# Mutations in a nanobody modelled against a bacterial acyl carrier protein

The only phenylalanine of this bacterial acyl carrier protein lay in a loop beside a largely helical, acidic surface. That surface was the site addressed by the nanobody (VHH) examined here. All structures and binding outcomes were computed, and none was measured.

Target sequence: MSHQSESEEHALTDKETIVKELKKVLVEDLFVSIPEGEIKLEDSIASDLGVDSVGLIELVTILEEKYGIEISSDEAASENLRTLDRLSSLVLAKIAARGDEPVVSESRG

Starting nanobody sequence: QVQLVESGGGLVQAEGSLRLSCLVSGDVPNLRLMGWYRQAPGKQREFVARIFGDVLTRYADSVRGRFTISKDNSKKTLYLQMGSLQPEDTAVYYCRLEYRGSYWGQGTQVTVSS

Predicted starting complex, target first:
């Protein structure tokens, strides 16, 4: 049964959705010990969440493959990876810059 | 279309070894992010091992030192060498590729008898 998936698919690319997915990646793929529901936007990915330099490389790679985006070394500068808030904003901007790429859903054939 | 097919599972005695393979077919330009997961009956699927690019690997604590993940890009094949197998390693093992979304194989059963 259809549930208006087309409209909901477009909403899935907003920042709130990216933040939710980023928290899952941190817990499920990077094994951060803080529960998903307790992770805050302003938490430092390195110092508050305990993600080391190798883990940051893993995080960037996961996001690039998940969203079909490319994050340059300049864009991955430490300020962009400091917090979930900044990282999610970068991911959103990269998705928007690729406008014609269907990274979430294929509602048009 | 992209498909992943696992093979190499089977029945093995405790302390034995197995090597799993996962063949990637379809039009995939790179295999930058691949891994193995497993699911025992009545449990959630859990991470086993992951390889990033060609060299960076990560393992679940429960398998570190016993399992080795590797990849052959020319054959588009991911491997899991499993040693010192124990009954708690019994599960269906799944291969995963992350490429513009997640692709999963159908799984291969590993059964370790005591």
């Amino acid at each position: 049964m259809s549930h208006q998936s087309e409209s909901e698919e477009h909403a899935l690319t907003d920042k709130e959705t990216i933040v939710k997915e980023l928290k899952k990646v941190l817990v499920e793929d990077l094994f951060v010990s803080i529960p998903e529901g307790e992770i805050k936007l302003e938490d430092s990915i390195a110092s508050d969440l305990g993600v080391d330099s190798v883990g940051l490389i893993e995080l960037v790679t996961i996001l690039e493959e998940k969203y079909g985006i490319e994050i340059s070394s300049d864009e991955a500068a430490s300020e962009n990876l400091r917090t979930l808030d900044r990282l999610s904003s970068l991911v959103l901007a990269k998705i928007a810059a690729r406008g014609d790429e269907p990274v979430v859903s294929e509602s048009r054939g | 279309q992209v498909q992943l097919v696992e093979s190499g599972g089977g029945l093995v005695q405790a302390e034995g070894s197995l090597r799993l393979s996962c063949l990637v077919s379809g039009d995939v330009p790179n295999l930058r992010l691949m891994g193995w997961y497993r699911q025992a009956p009545g449990k959630q699927r859990e991470f086993v091992a992951r390889i990033f690019g060609d060299v960076l690997t990560r393992y679940a604590d429960s398998v570190r030192g016993r399992f080795t993940i590797s990849k052959d890009n020319s054959k588009k094949t991911l491997y899991l060498q499993m040693g010192s197998l124990q009954p708690e390693d019994t599960a269906v093992y799944y291969c995963r590729l992350e490429y513009r979304g997640s692709y999963w194989g159908q799984g291969t059963q590993v059964t370790v008898s005591s």

Residues are numbered sequentially along each chain, without an antibody numbering scheme. In the starting model, the target's Phe31 lay against the binder's framework Phe47 and CDR2 Arg58. Binder arginines 32, 50, 58 and 96 formed salt bridges with the target's Asp29, Glu58, Glu64 and Glu65. Each design was made from, and compared with, the best one so far, termed the reference.

## Arg32 to Ser

The variant with Arg32 changed to Ser was predicted to underperform the reference. This CDR1 arginine had bridged the target's Glu64 and Glu65 and lain against the latter. Serine is uncharged and much shorter, which may explain why no reliable binding mode emerged.

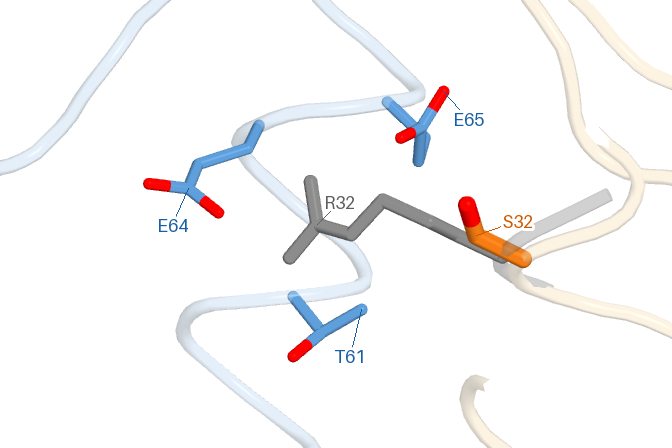
Arg32 to Ser near the target's Thr61, Glu64 and Glu65, with the old side chain in gray, the new one in orange and target residues in blue. Throughout, dashed lines are the polar contacts of just the one model drawn; the text follows the consensus of the predictions, so the two can differ.

## Arg58 to Asn

When Arg58 was changed to Asn, predicted binding deteriorated. The CDR2 arginine had rested on the target's Phe31 while pairing with its Glu58. Asparagine offers neither the reach nor the charge for that double role, and the variant could not be placed with confidence.

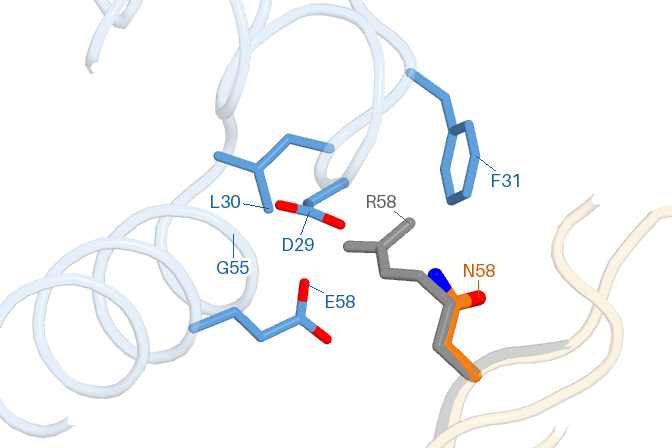
Arg58 to Asn, laid onto the earlier pose, near the target's Asp29, Phe31 and Glu58.

## Phe52 to Leu and Tyr99 to Arg

With Phe52 changed to Leu and Tyr99 to Arg, computed binding was likely better than that of the reference. In CDR2, leucine kept the phenylalanine's contacts with the target's Glu58 and Thr61 but not with Ile62. In CDR3, residue 99 only grazed the target's Glu65 before and after. The binder's Arg50 gained a salt bridge to Glu58, while its Arg96 lost one to Asp29. A smaller side chain or added positive charge might have helped, but the two effects could not be separated. Both mutations were carried forward.

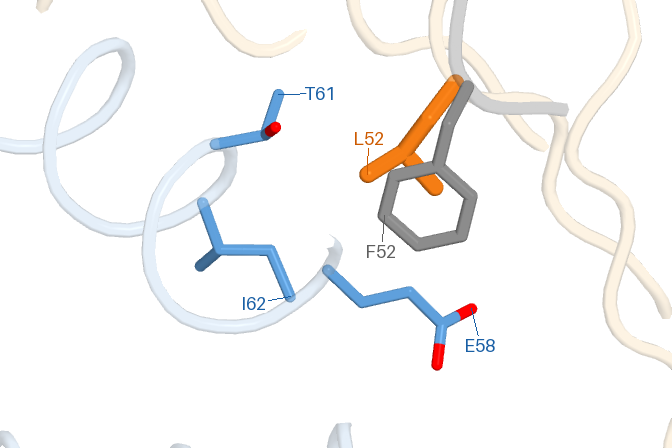
Phe52 to Leu beside the target's Glu58, Thr61 and Ile62.

## Arg32 to Tyr and Arg100 to Pro

The design combining Arg32 to Tyr with Arg100 to Pro fell far below the reference in predicted binding, and its pose was uncertain. Tyrosine could not reproduce Arg32's salt bridges to the target's Glu64 and Glu65. Arg100, in CDR3, had touched the target's Gly68 and made a backbone-to-backbone hydrogen bond with Glu65. Proline lacks an amide hydrogen and constrains the backbone, so either mutation could have been responsible.

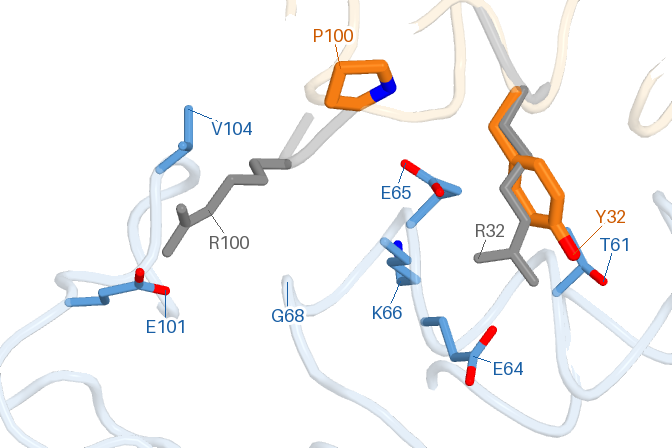
Arg32 to Tyr and Arg100 to Pro, laid onto the earlier pose, near the target's Glu64, Glu65 and Gly68.

## Asn30 to Ser

Changing Asn30 to Ser improved predicted binding. The CDR1 asparagine had scarcely reached the target's Glu65, whereas serine hydrogen-bonded to it, as suits a small hydroxyl beside a carboxylate. The binder's Arg99 also formed a salt bridge with Glu65, and its Leu52 met Ile62, although its Leu56 left Val54 and Glu58. Better polar pairing around Glu65 plausibly accounted for the gain, and this design became the reference.

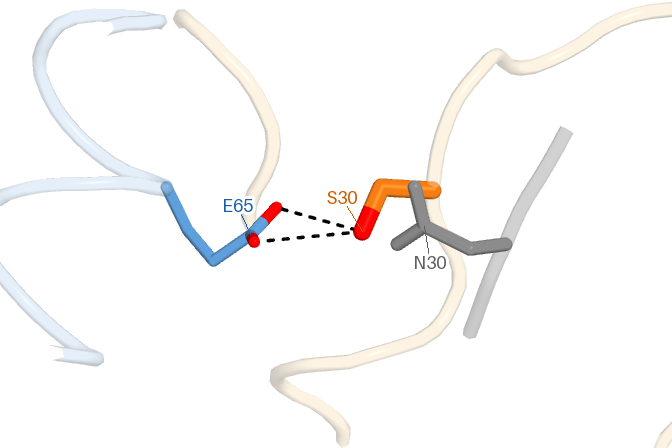
Asn30 to Ser beside the target's Glu65.

## Arg100 to Tyr

After the change of Arg100 to Tyr, computed binding was likely far worse than that of the reference. The arginine had paired with the target's Asp100 and touched Gly68 and Val103, despite lying near the target's like-charged Arg98. Tyrosine kept the backbone bond to Glu65 and lay against Tyr67 and Gly68. The binder's Leu56 regained Val54 and Glu58, while its Leu52 lost Ile62. In this pose, giving up the salt bridge may have cost more than the new packing returned.

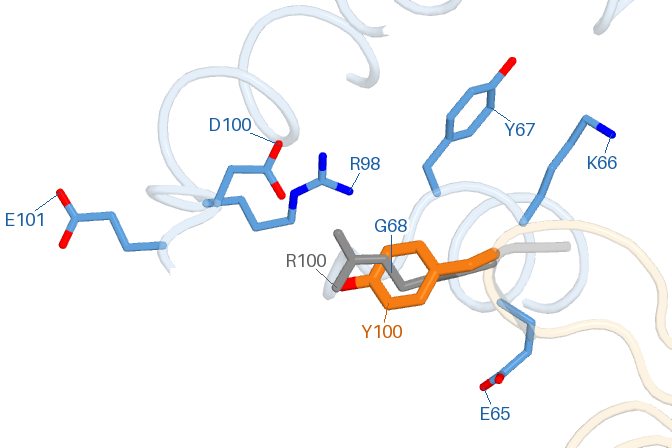
Arg100 to Tyr near the target's Glu65, Tyr67, Gly68, Arg98 and Asp100.

## Gly101 to Trp

The Gly101 to Trp variant was predicted to underperform the reference by a wide margin. This CDR3 glycine had only brushed the target's Lys66 and Val104. Tryptophan found no stable partner, and the binder's Leu52 lost Ile62. These contacts did not explain so large a loss, though the loop may have needed glycine's flexibility.

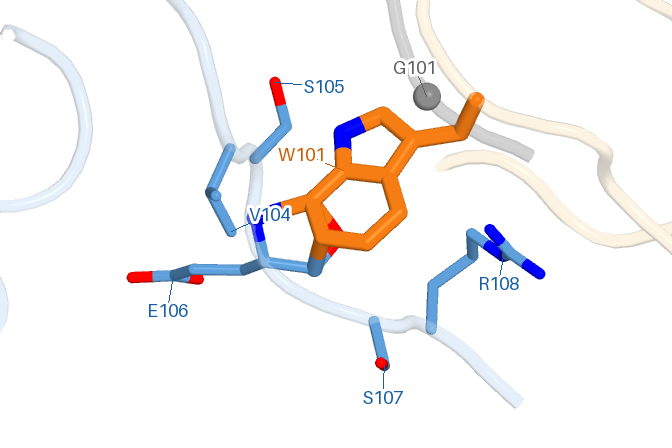
Gly101 to Trp beside the target's Val104 to Arg108 segment.

## Arg58 to Ile and Arg100 to Phe

With Arg58 changed to Ile and Arg100 to Phe, predicted binding deteriorated sharply, and no dependable pose was found. The two hydrophobic side chains could not replace the arginines' respective salt bridges to the target's Glu58 and Asp100. Each position had already fared poorly with another neutral residue, so neither could be singled out.

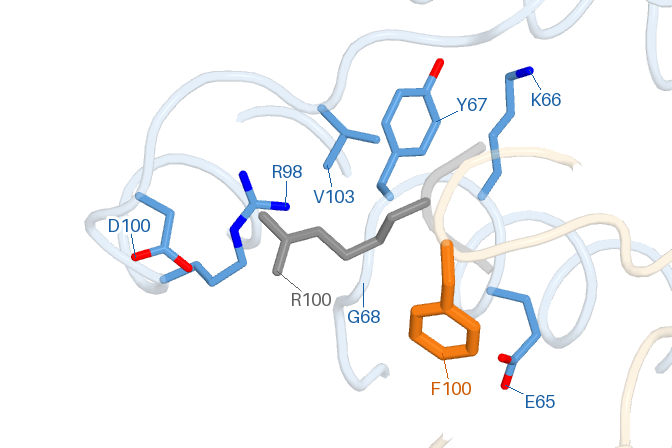
Arg100 to Phe, laid onto the earlier pose, near the target's Glu65, Gly68, Asp100 and Val103.

## Leu56 to Phe

For Leu56 to Phe, modelled binding was likely weaker than that of the reference. The CDR2 leucine had by now settled against the target's Ile57, whereas phenylalanine held no consistent contact. A rigid ring apparently fitted this hydrophobic edge less well than an aliphatic side chain.

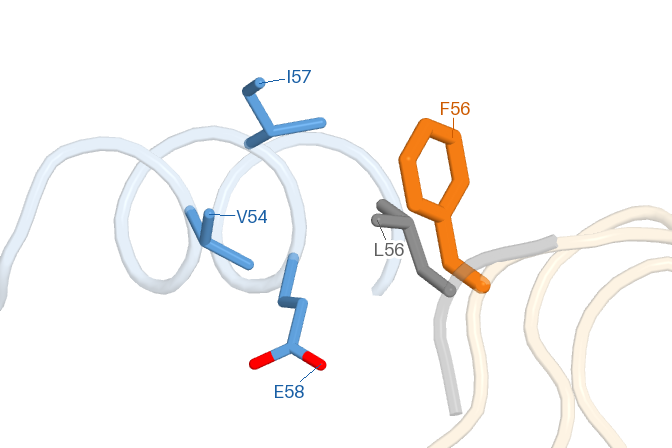
Leu56 to Phe near the target's Val54, Ile57 and Glu58.

## Leu56 to Ile and Arg99 to Thr

The design carrying Leu56 to Ile and Arg99 to Thr was predicted to bind less well than the reference. Isoleucine preserved the contact with the target's Ile57, but threonine barely reached Glu65, with which the arginine had formed a salt bridge. The binder's Leu52 also lost Ile62. The missing charge was a plausible cause, though the pairing left this unresolved.

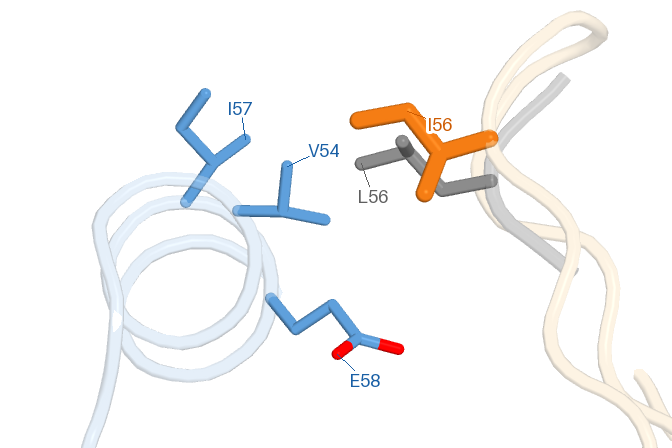
Leu56 to Ile near the target's Val54, Ile57 and Glu58.

## Arg50 to Met

Changing Arg50 to Met caused predicted binding to deteriorate greatly, leaving no reliable pose. This CDR2 arginine had bridged the target's Asp29 and Glu58, besides packing against Asp29 and hydrogen-bonding to its backbone. Methionine is also long and flexible, so the loss probably reflected the missing charge and hydrogen-bond donors.

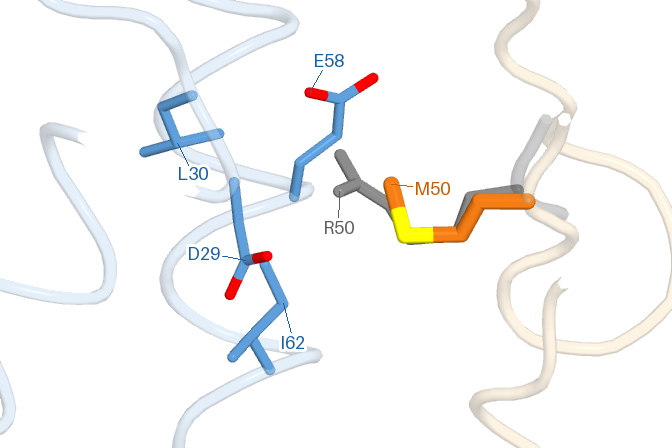
Arg50 to Met near the target's Asp29, Leu30, Glu58 and Ile62.

## Glu98 to Trp

With Glu98 changed to Trp, computed binding was likely far better than that of the reference. The CDR3 glutamate had made only marginal contact with the target's Glu65 and Lys66. Tryptophan packed against Asp29 and Ile62 and hydrogen-bonded to Asp29. The pose shifted, so that the binder's Arg32 and Leu33 rested on Thr61 instead of Glu65, and its Leu52 exchanged Ile62 for Ile57.

The indole probably suited this spot because it combines a broad nonpolar face with a hydrogen-bond donor. Removing a negative charge from an acidic interface may also have helped. This design became the reference.

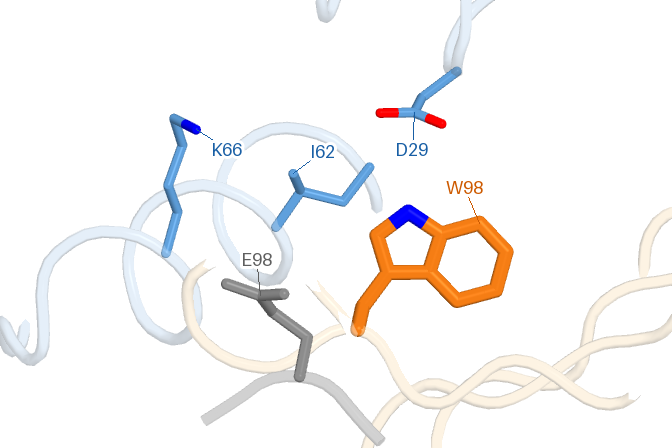
Glu98 to Trp near the target's Asp29, Ile62 and Lys66.

## Arg96 to Tyr

The Arg96 to Tyr variant was predicted to underperform the reference severely. In the reference, this CDR3 arginine was again paired with the target's Asp29. A neutral phenol could not supply that salt bridge, which may be why the complex had no well-defined pose.

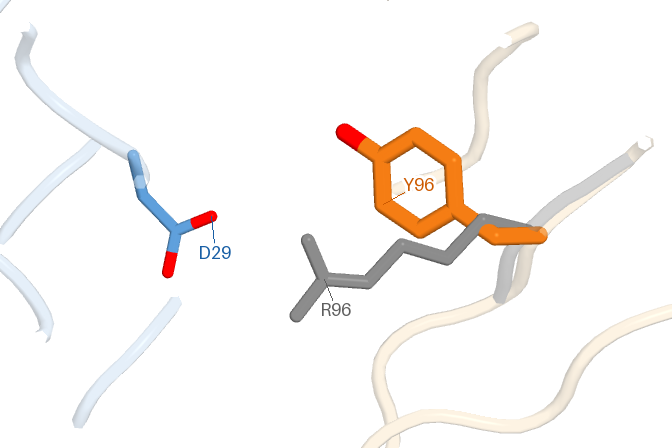
Arg96 to Tyr, laid onto the earlier pose, beside the target's Asp29.

## Arg100 to Lys

When Arg100 was changed to Lys, predicted binding persisted essentially unchanged. In the current pose, the arginine had no salt bridge to the target's Asp100 and still lay near its Arg98. Lysine avoided that close approach and retained the backbone bond to Glu65, which needs no particular side chain. The reference was kept.

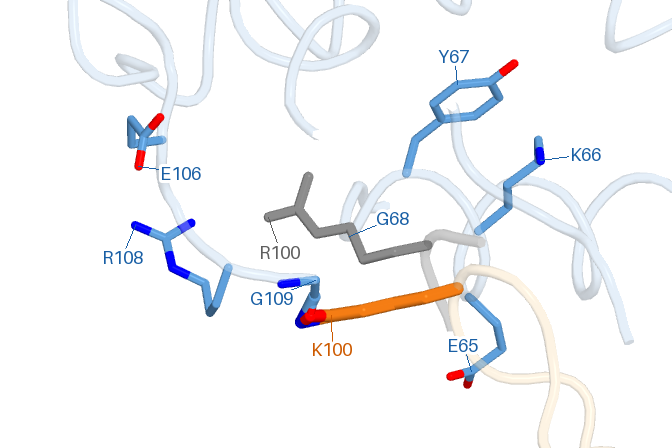
Arg100 to Lys near the target's Glu65, Gly68 and Glu106.

## Trp98 to Arg

For Trp98 to Arg, modelled binding was likely much worse than that of the reference. Arginine formed a salt bridge with the target's Asp29 but lacked the tryptophan's packing on Asp29 and Ile62. The pose moved, and the binder lost its Ser30 bond to Glu65, its Leu33 contact with Thr61 and its Arg96 bridge to Asp29. Since both charged residues fared worse here than tryptophan, nonpolar packing appeared to matter more than charge.

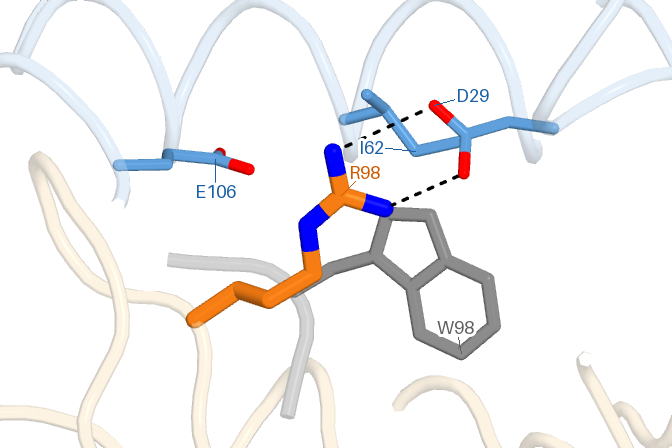
Trp98 to Arg near the target's Asp29, Ile62 and Glu106.

## Arg50 to Tyr

The Arg50 to Tyr variant trailed far behind the reference in predicted binding and could not be confidently positioned. The arginine had bonded to the backbone of the target's Asp29 and paired with Glu58. Tyrosine can donate a hydrogen bond but, like methionine, is uncharged, which again suggested a need for the cation.

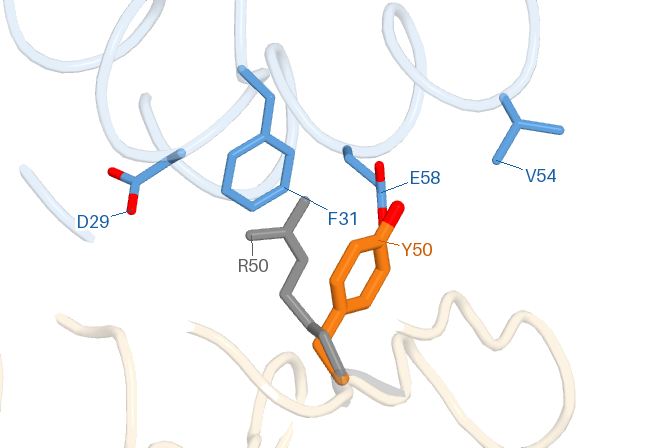
Arg50 to Tyr, laid onto the earlier pose, near the target's Asp29, Phe31 and Glu58.

## Arg99 to Thr

With Arg99 alone changed to Thr, predicted binding deteriorated. A hydrogen bond to the target's Glu65 replaced salt bridges to Glu65 and Glu106, and the binder's Arg100 lost its backbone bond to Glu65. The long cation thus seemed useful in its own right, consistent with the earlier double mutant.

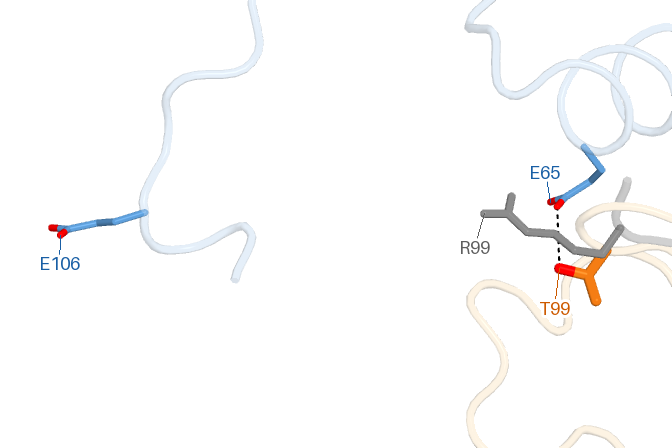
Arg99 to Thr near the target's Glu65 and Glu106.

## Arg100 to Tyr with Trp98 present

On this reference, Arg100 to Tyr gave computed binding that was likely about equal. Tyrosine kept the backbone bond to the target's Glu65 and added packing on Glu106. The same mutation had been costly earlier, perhaps because the arginine then had a salt bridge to lose. The reference was retained.

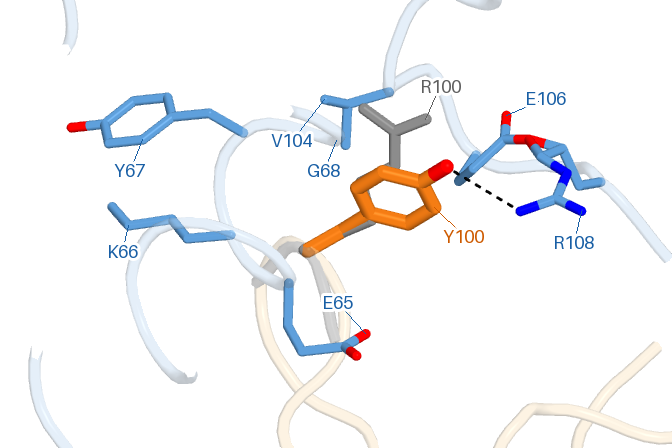
Arg100 to Tyr near the target's Glu65, Gly68 and Glu106.

## Arg58 to Tyr

The Arg58 to Tyr variant was predicted to fall far short of the reference, with no trustworthy pose. An aromatic ring might have lain against the target's Phe31, but it could not form the salt bridge to Glu58. As with asparagine, the missing charge was the probable cause.

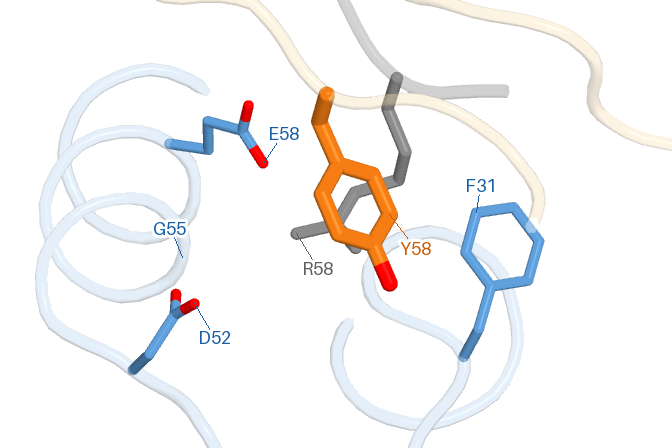
Arg58 to Tyr, laid onto the earlier pose, near the target's Phe31, Asp52 and Glu58.

## The final design and the preferences of the site

The best design carried Asn30 to Ser, Phe52 to Leu, Glu98 to Trp and Tyr99 to Arg. It was predicted to bind far better than the starting nanobody, through a confidently modelled interface.

Final nanobody sequence: QVQLVESGGGLVQAEGSLRLSCLVSGDVPSLRLMGWYRQAPGKQREFVARILGDVLTRYADSVRGRFTISKDNSKKTLYLQMGSLQPEDTAVYYCRLWRRGSYWGQGTQVTVSS

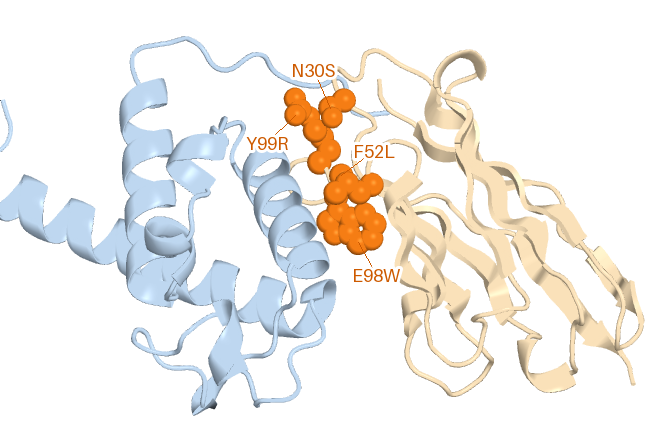
The final complex, with the target in pale blue, the binder in pale orange and side chains that differ from the start as orange spheres.

The predictions favored a binder that met the target's carboxylates with arginines: Arg32 at Glu64 and Glu65, Arg50 and Arg58 at Glu58, Arg96 at Asp29, and Arg99 at Glu65 and Glu106. Every design that neutralized one of these was predicted to bind worse. A small hydroxyl at binder position 30 gave Glu65 a further partner.

Among these charges, the models favored nonpolar packing, above all from Trp98 against the target's Ile62 and Asp29. The binder's Leu33, Leu52 and Leu56 covered the helical surface from Val54 to Ile62, while Phe47 and Arg58 lay against Phe31. Binder position 100 bonded through its backbone and accepted arginine, lysine or tyrosine, although tyrosine was tolerated only once Trp98 was present. The predictions argued against a charged residue at binder position 98, phenylalanine at 56, tryptophan in place of Gly101, and trading the interface's salt-bridging arginines for neutral side chains.